Substitutions in a nanobody against a RusA family endodeoxyribonuclease

The target is a RusA family crossover junction endodeoxyribonuclease from Enterococcaceae, or possibly one domain of it. The binder is a 120-residue nanobody.

Target sequence: MKKENTEKCCYAFLMAKAEGLRVTTPINLKITWYCKNKRKDKDNIAFGIKFILDGMIEARVIANDGWGEIANFEHRFEVDKDCPRIEIELEEEKC

Starting nanobody: QVQLQESGGGSVQAGGSLRLSCVASGSISSIIRMDWYRQAPGKQRELVAGIRSNGGTSYGDFVKGRFTISRDNAKNTVYLQMDSLKPEDTAVYYCAALTAPTPRRLTFYWGHGTQVTVSS

The site on the target comprises a helical face from E4 to E19, the loop that follows it, and a strand from R85 to E92. The nanobody's CDR3 loop runs along this strand, pairing with it through backbone hydrogen bonds. Numbering is sequential along each chain and follows no antibody scheme.

All structures and binding outcomes here are computed predictions, not measurements. Each design modifies the best binder so far, called the incumbent, and is compared with it.

1. L106S alters a CDR3 leucine that rests against target F13 and A16 and forms a backbone hydrogen bond with target I88. Predicted affinity falls, and the incumbent stays. The variant has no reliable pose, so its contacts are unknown. A small, polar serine presumably cannot replace leucine on this hydrophobic patch between helix and strand.

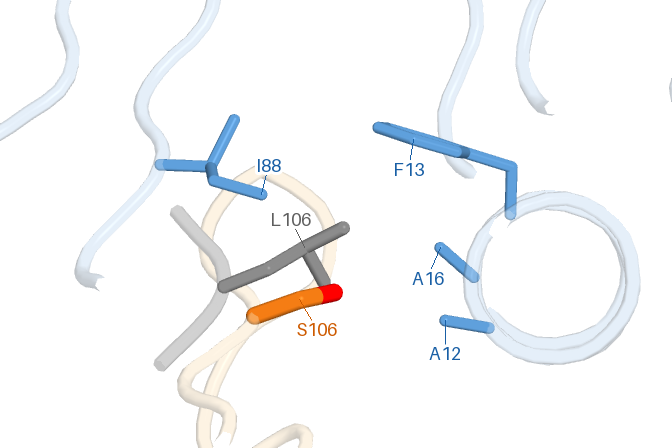
The L106S substitution near target A12, F13, A16 and I88, with the old side chain gray, the new one orange and target residues blue. These views use one predicted model apiece and draw its polar contacts as dashes; some don't hold up in repeat predictions, and the text doesn't count them.

2. G56S+A100L changes a CDR2 and a CDR3 residue, neither in steady contact with the target. The design is predicted to rank above the incumbent, and both substitutions are carried forward. S56 still makes no steady contact, whereas L100 reaches target A16 and E19; binder Q1 also gains a hydrogen bond to target R85. Added nonpolar contact with the helix is a plausible cause, though this design alone cannot separate the substitutions.

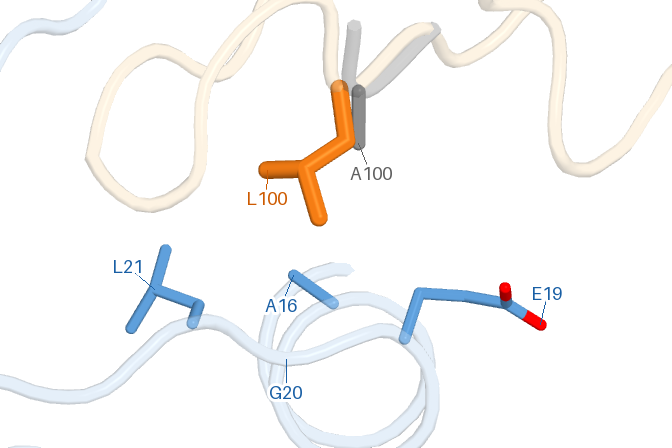
A100L beside target A16, E19, G20 and L21.

3. L106D+Y109D replaces the leucine on target F13 and A16 and a CDR3 tyrosine lying against target C83 and R85. Modelling places the design far below the incumbent. No dependable pose emerges. Burying a carboxylate in a hydrophobic patch would be costly, as might losing the aromatic ring, but their shares of the decline are unknown.

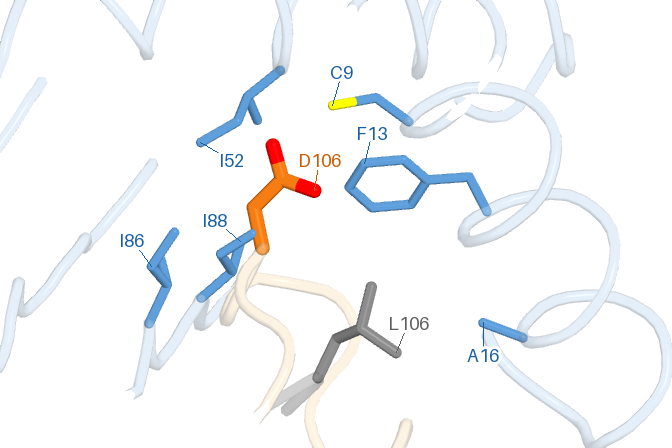
L106D, with the variant laid onto the earlier design's pose, near target C9, F13, A16, I52, I86 and I88.

4. L100A removes the leucine touching target A16 and E19 while retaining binder S56. This is probably a worse binder, and the incumbent stands. Alanine makes no steady contact, although binder R105 now touches target E89. Because the reversion isolates position 100, it suggests that leucine's reach to the helix contributed to the gain in design 2.

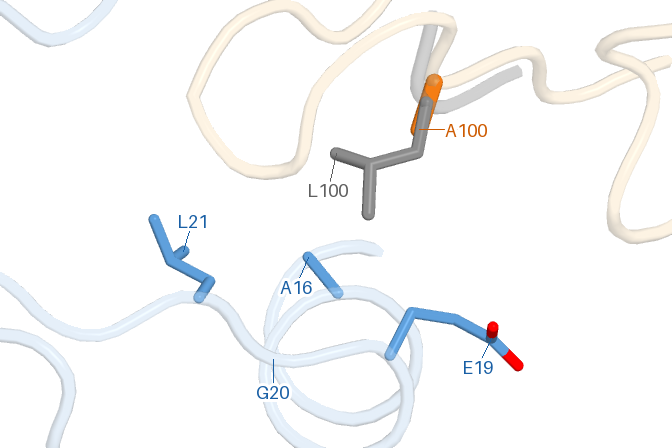
L100A near target A16, E19, G20 and L21.

5. S53N changes a CDR2 serine that only grazes target E19. Predicted affinity stays about level, so serine is retained. Asparagine makes no steady contact. Exchanging small polar residues at the rim of the interface apparently matters little.

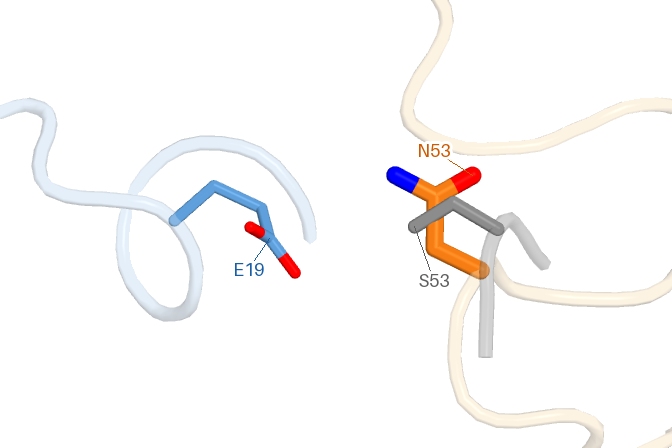
S53N and target E19.

6. T107I replaces a CDR3 threonine lying against target R85 and E87. The design is expected to bind better and becomes the incumbent. Isoleucine touches the same residues. Binder R105 switches its salt bridge from target E89 to E87, while binder Q1 loses its hydrogen bond to target R85 and binder R33 leaves target M15. Isoleucine keeps threonine's strand-favoring branched shape and may better cover the nonpolar stems of the charged target side chains.

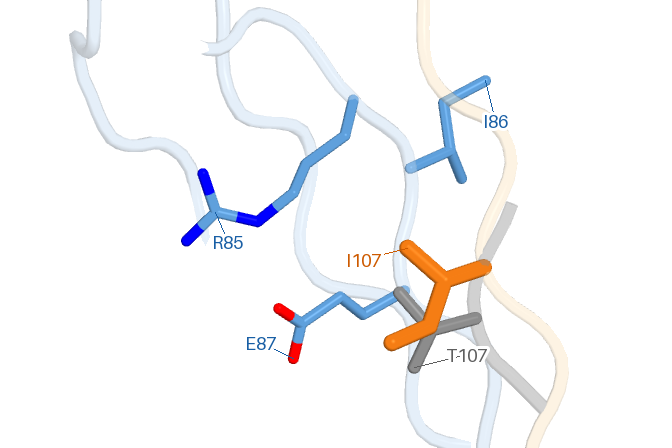
T107I against target R85, I86 and E87.

7. R52Y replaces a CDR2 arginine that now contacts target Y11. The prediction puts it level with the incumbent, which is kept. Tyrosine touches target K8 as well as Y11. Among other shifts, binder R33 moves from target Y11 toward the like-charged K8, and binder L98 loses target A12. The gains and losses may simply cancel.

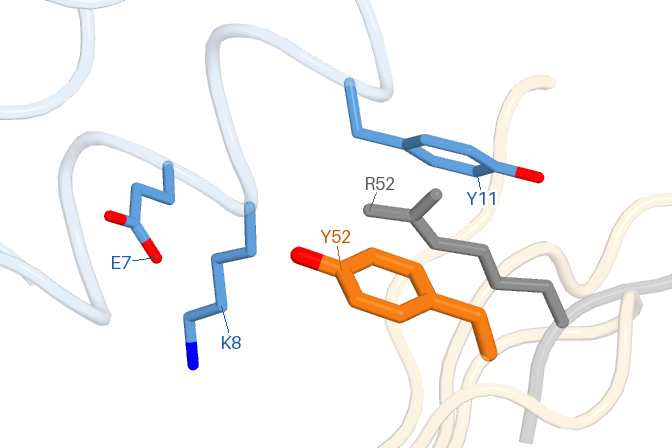
R52Y near target E7, K8 and Y11.

8. L98K changes a CDR3 leucine in contact with target A12. The result is probably a weaker binder and is not kept. The lysine lies against target K8 instead, and binder Q44 loses contact with target M1. Placing one positive charge beside another is a likely source of the penalty.

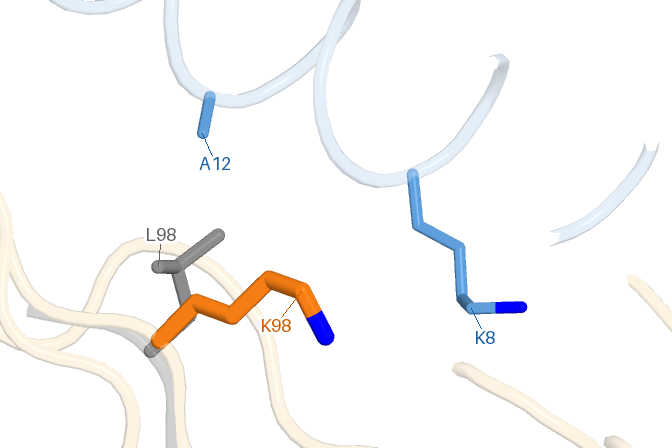
L98K beside target K8 and A12.

9. P103D replaces a CDR3 proline nestled against target E19 and L21. Computed affinity drops, so proline stays. Aspartate only brushes target G20, L21 and R22, and binder F108 loses contact with target I88. This short, polar side chain seems unable to maintain the packing where the target's helix ends.

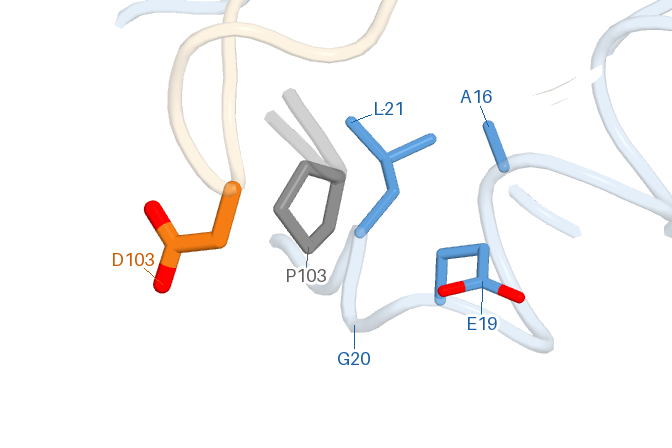
P103D near target A16, E19, G20 and L21.

10. L100F+Y109W enlarges the leucine now covering target M15, A16 and E19 and the tyrosine on target C83 and R85. The design is predicted to rank far below the incumbent. F100 loses target E19, W109 loses target C83, and neighboring binder W110 loses target I86. Binder D61 also approaches the like-charged target E4. The larger rings may unseat the loop, but neither can be blamed individually.

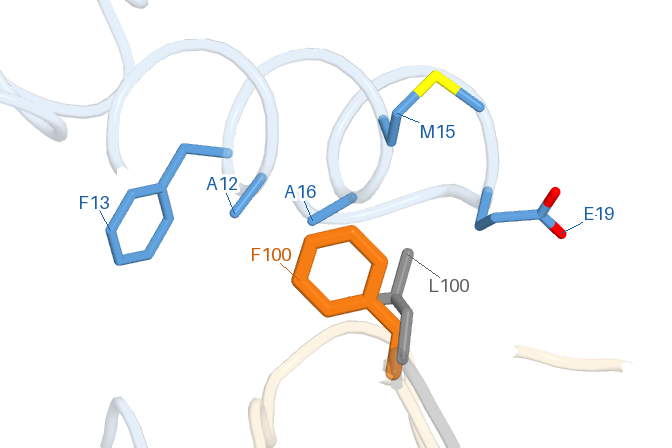
L100F with target A12, F13, M15, A16 and E19.

11. L100A again shortens the leucine on target M15, A16 and E19, this time with binder I107 present. Modelling places it below the incumbent, and leucine remains. Alanine has no steady partner. Further along, binder F108 loses target I88, and binder W110 loses its backbone hydrogen bond to target P84. The leucine may therefore help seat the rest of CDR3.

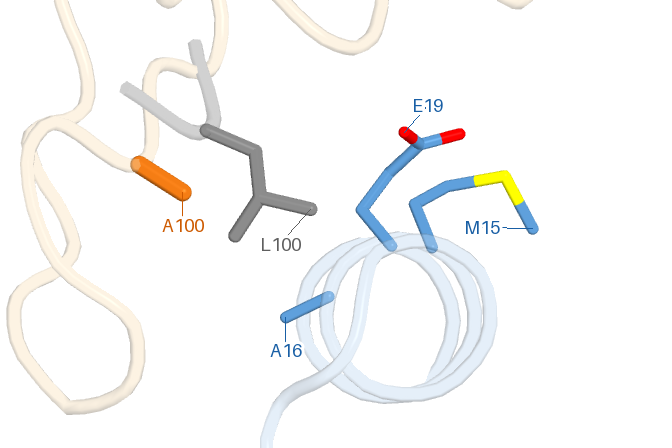
L100A near target M15, A16 and E19.

12. R52L+F108I replaces the arginine on target Y11 and a CDR3 phenylalanine that touches target K8 and I88 and pairs by its backbone with target I86. This is likely a poorer binder and is set aside. L52 makes no steady contact, and I108 retains only the backbone hydrogen bond. Lost packing at either position could account for the decline.

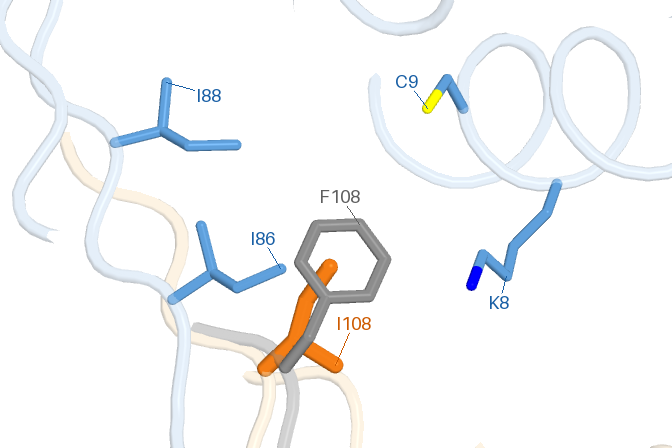
F108I near target K8, C9, I86 and I88.

13. F108M+Y109K changes the phenylalanine on target K8 and I88 and the tyrosine on target C83 and R85. Predicted affinity declines, leaving the incumbent in place. M108 keeps the backbone bond to target I86 but loses the side-chain packing. K109 retains tyrosine's partners while bringing positive charge near target R85. Either effect could be responsible, although the loss at position 108 resembles that in design 12.

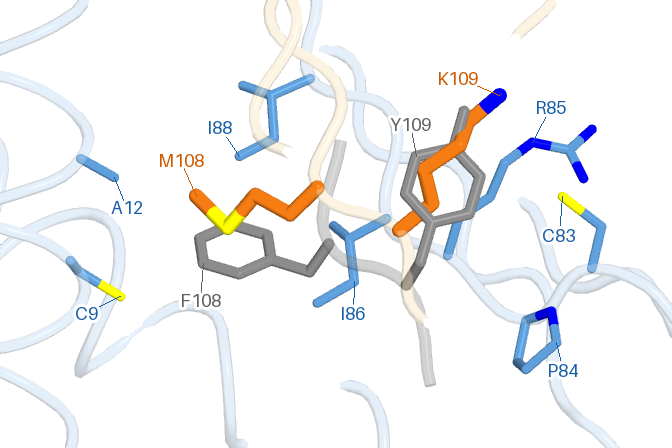
F108M+Y109K among target C9, A12, C83, P84, R85, I86 and I88.

14. R105N replaces the CDR3 arginine that forms a salt bridge with target E87. The design is expected to rank below the incumbent and is dropped. Asparagine makes only glancing contact with target I88 and E89. It probably lacks both the length and the charge to engage this acidic face of the strand.

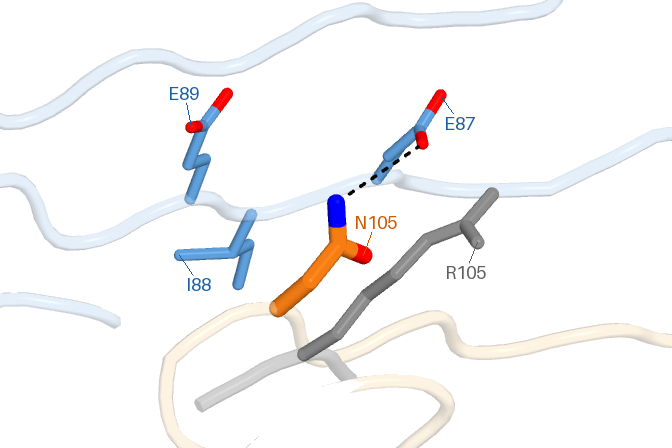
R105N beside target E87, I88 and E89.

15. L98D replaces the leucine touching target A12. Modelling places the design far above the incumbent, and it takes over. Aspartate forms a salt bridge with target K8, while binder I32 picks up the contact with target A12. Binder R33 also moves against target K8 despite their like charges. Taken with L98K, the result suggests that position 98 responds chiefly to the target lysine's charge.

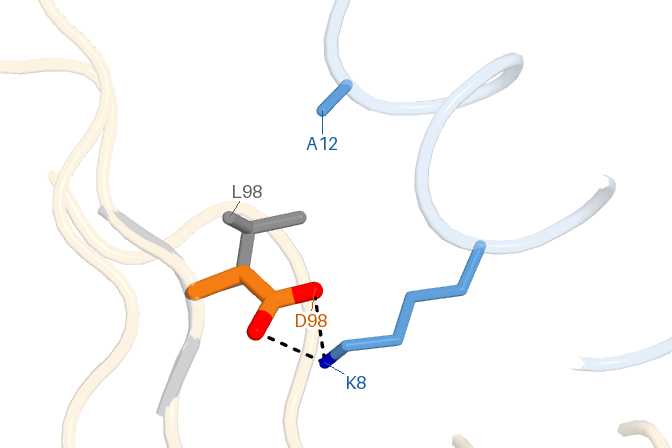
L98D beside target K8 and A12.

16. F108Y adds a hydroxyl to the ring that now contacts target A12 and I88. This is probably a worse binder, so phenylalanine is retained. Tyrosine keeps the backbone bond and touches target K8, I86 and I88, but leaves A12. Binder R52 loses a salt bridge to target E7, binder Y37 loses target K8, and binder L100 loses target E19. The hydroxyl may fit poorly in this largely hydrophobic space and displace the binder along the helix.

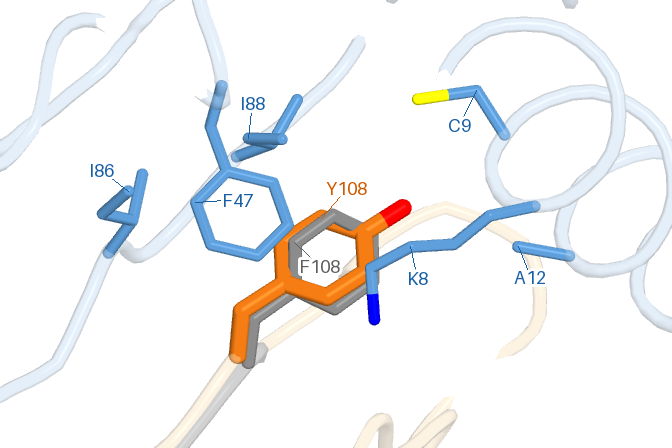
F108Y among target K8, C9, A12, F47, I86 and I88.

17. D35E+P103E changes a CDR1 aspartate that now forms a salt bridge with target K8 and the proline on target E19 and L21. Predicted affinity holds about level, and neither substitution is kept. E35 preserves the salt bridge, and E103 keeps proline's partners and adds target G20. Binder R52 loses its salt bridge to target E7, and binder S53 loses a hydrogen bond to target Y11. Glutamate's longer stem may supply packing that aspartate could not at 103, although the paired substitutions could mask each other.

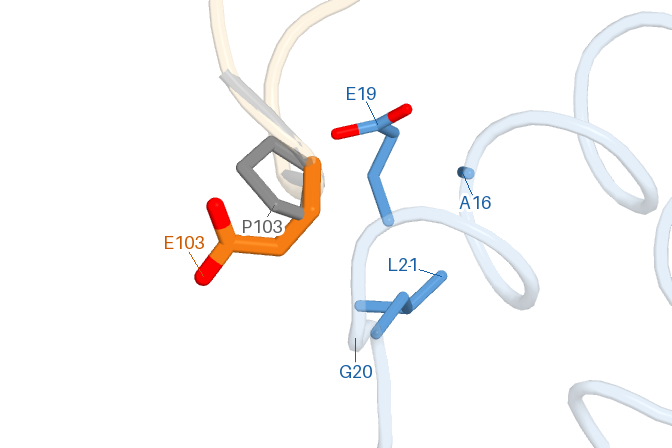
P103E near target A16, E19, G20 and L21.

18. R104Y+I107V replaces the isoleucine on target R85 and E87 and a CDR3 arginine that touches target L21, hydrogen bonds to the backbones of target R22 and L90, and forms a salt bridge with target E92. The design is predicted to rank alongside the incumbent, which stays. Y104 keeps the hydrogen bonds and trades the salt bridge for packing on target R22 and V23, perhaps an even exchange. V107 retains isoleucine's partners.

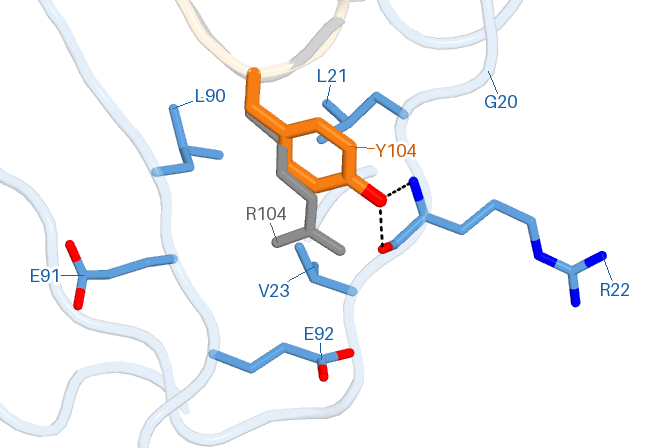
R104Y with target G20, L21, R22, V23, L90, E91 and E92.

The best design overall is design 15, which carries G56S+L98D+A100L+T107I. It has a confidently modelled interface and is predicted to bind far better than the starting nanobody.

Final nanobody: QVQLQESGGGSVQAGGSLRLSCVASGSISSIIRMDWYRQAPGKQRELVAGIRSNGSTSYGDFVKGRFTISRDNAKNTVYLQMDSLKPEDTAVYYCAADTLPTPRRLIFYWGHGTQVTVSS

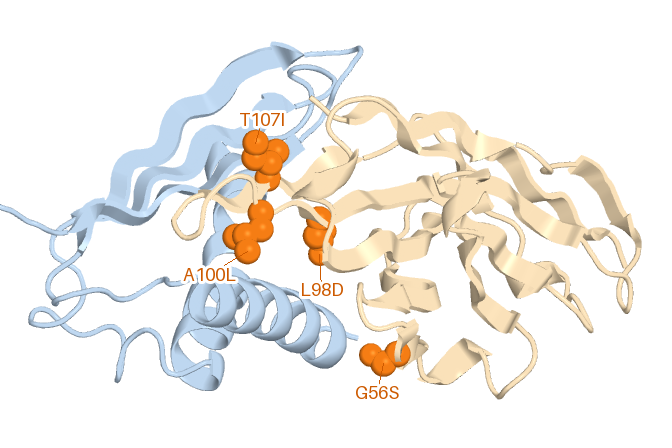
The final complex, with the target pale blue, the binder pale orange and side chains that differ from the start as orange spheres.

The predictions favor a binder whose CDR3 pairs with the target strand through the backbones of positions 104, 106, 108 and 110 while covering the adjacent helix with nonpolar side chains. Leucine suits position 106, over target A12, F13 and I88, and position 100, over target M15, A16 and E19. Phenylalanine is preferred at 108 and isoleucine over threonine at 107. Tyrosine is best retained at 109, although its replacements appear only in paired substitutions.

Charge is favored where it meets an opposite charge: aspartate at binder position 98 for target K8, supported by an acid at 35, and arginine at 105 for target E87. Positions 52, 53 and 104 appear more tolerant, and serine at 56 has no demonstrated benefit.

The predictions argue against positive charge at 98, small polar residues at 106, alanine at 100, aspartate at 103, asparagine at 105 and a hydroxyl on the ring at 108. Enlarging 100 and 109 together is also strongly disfavored.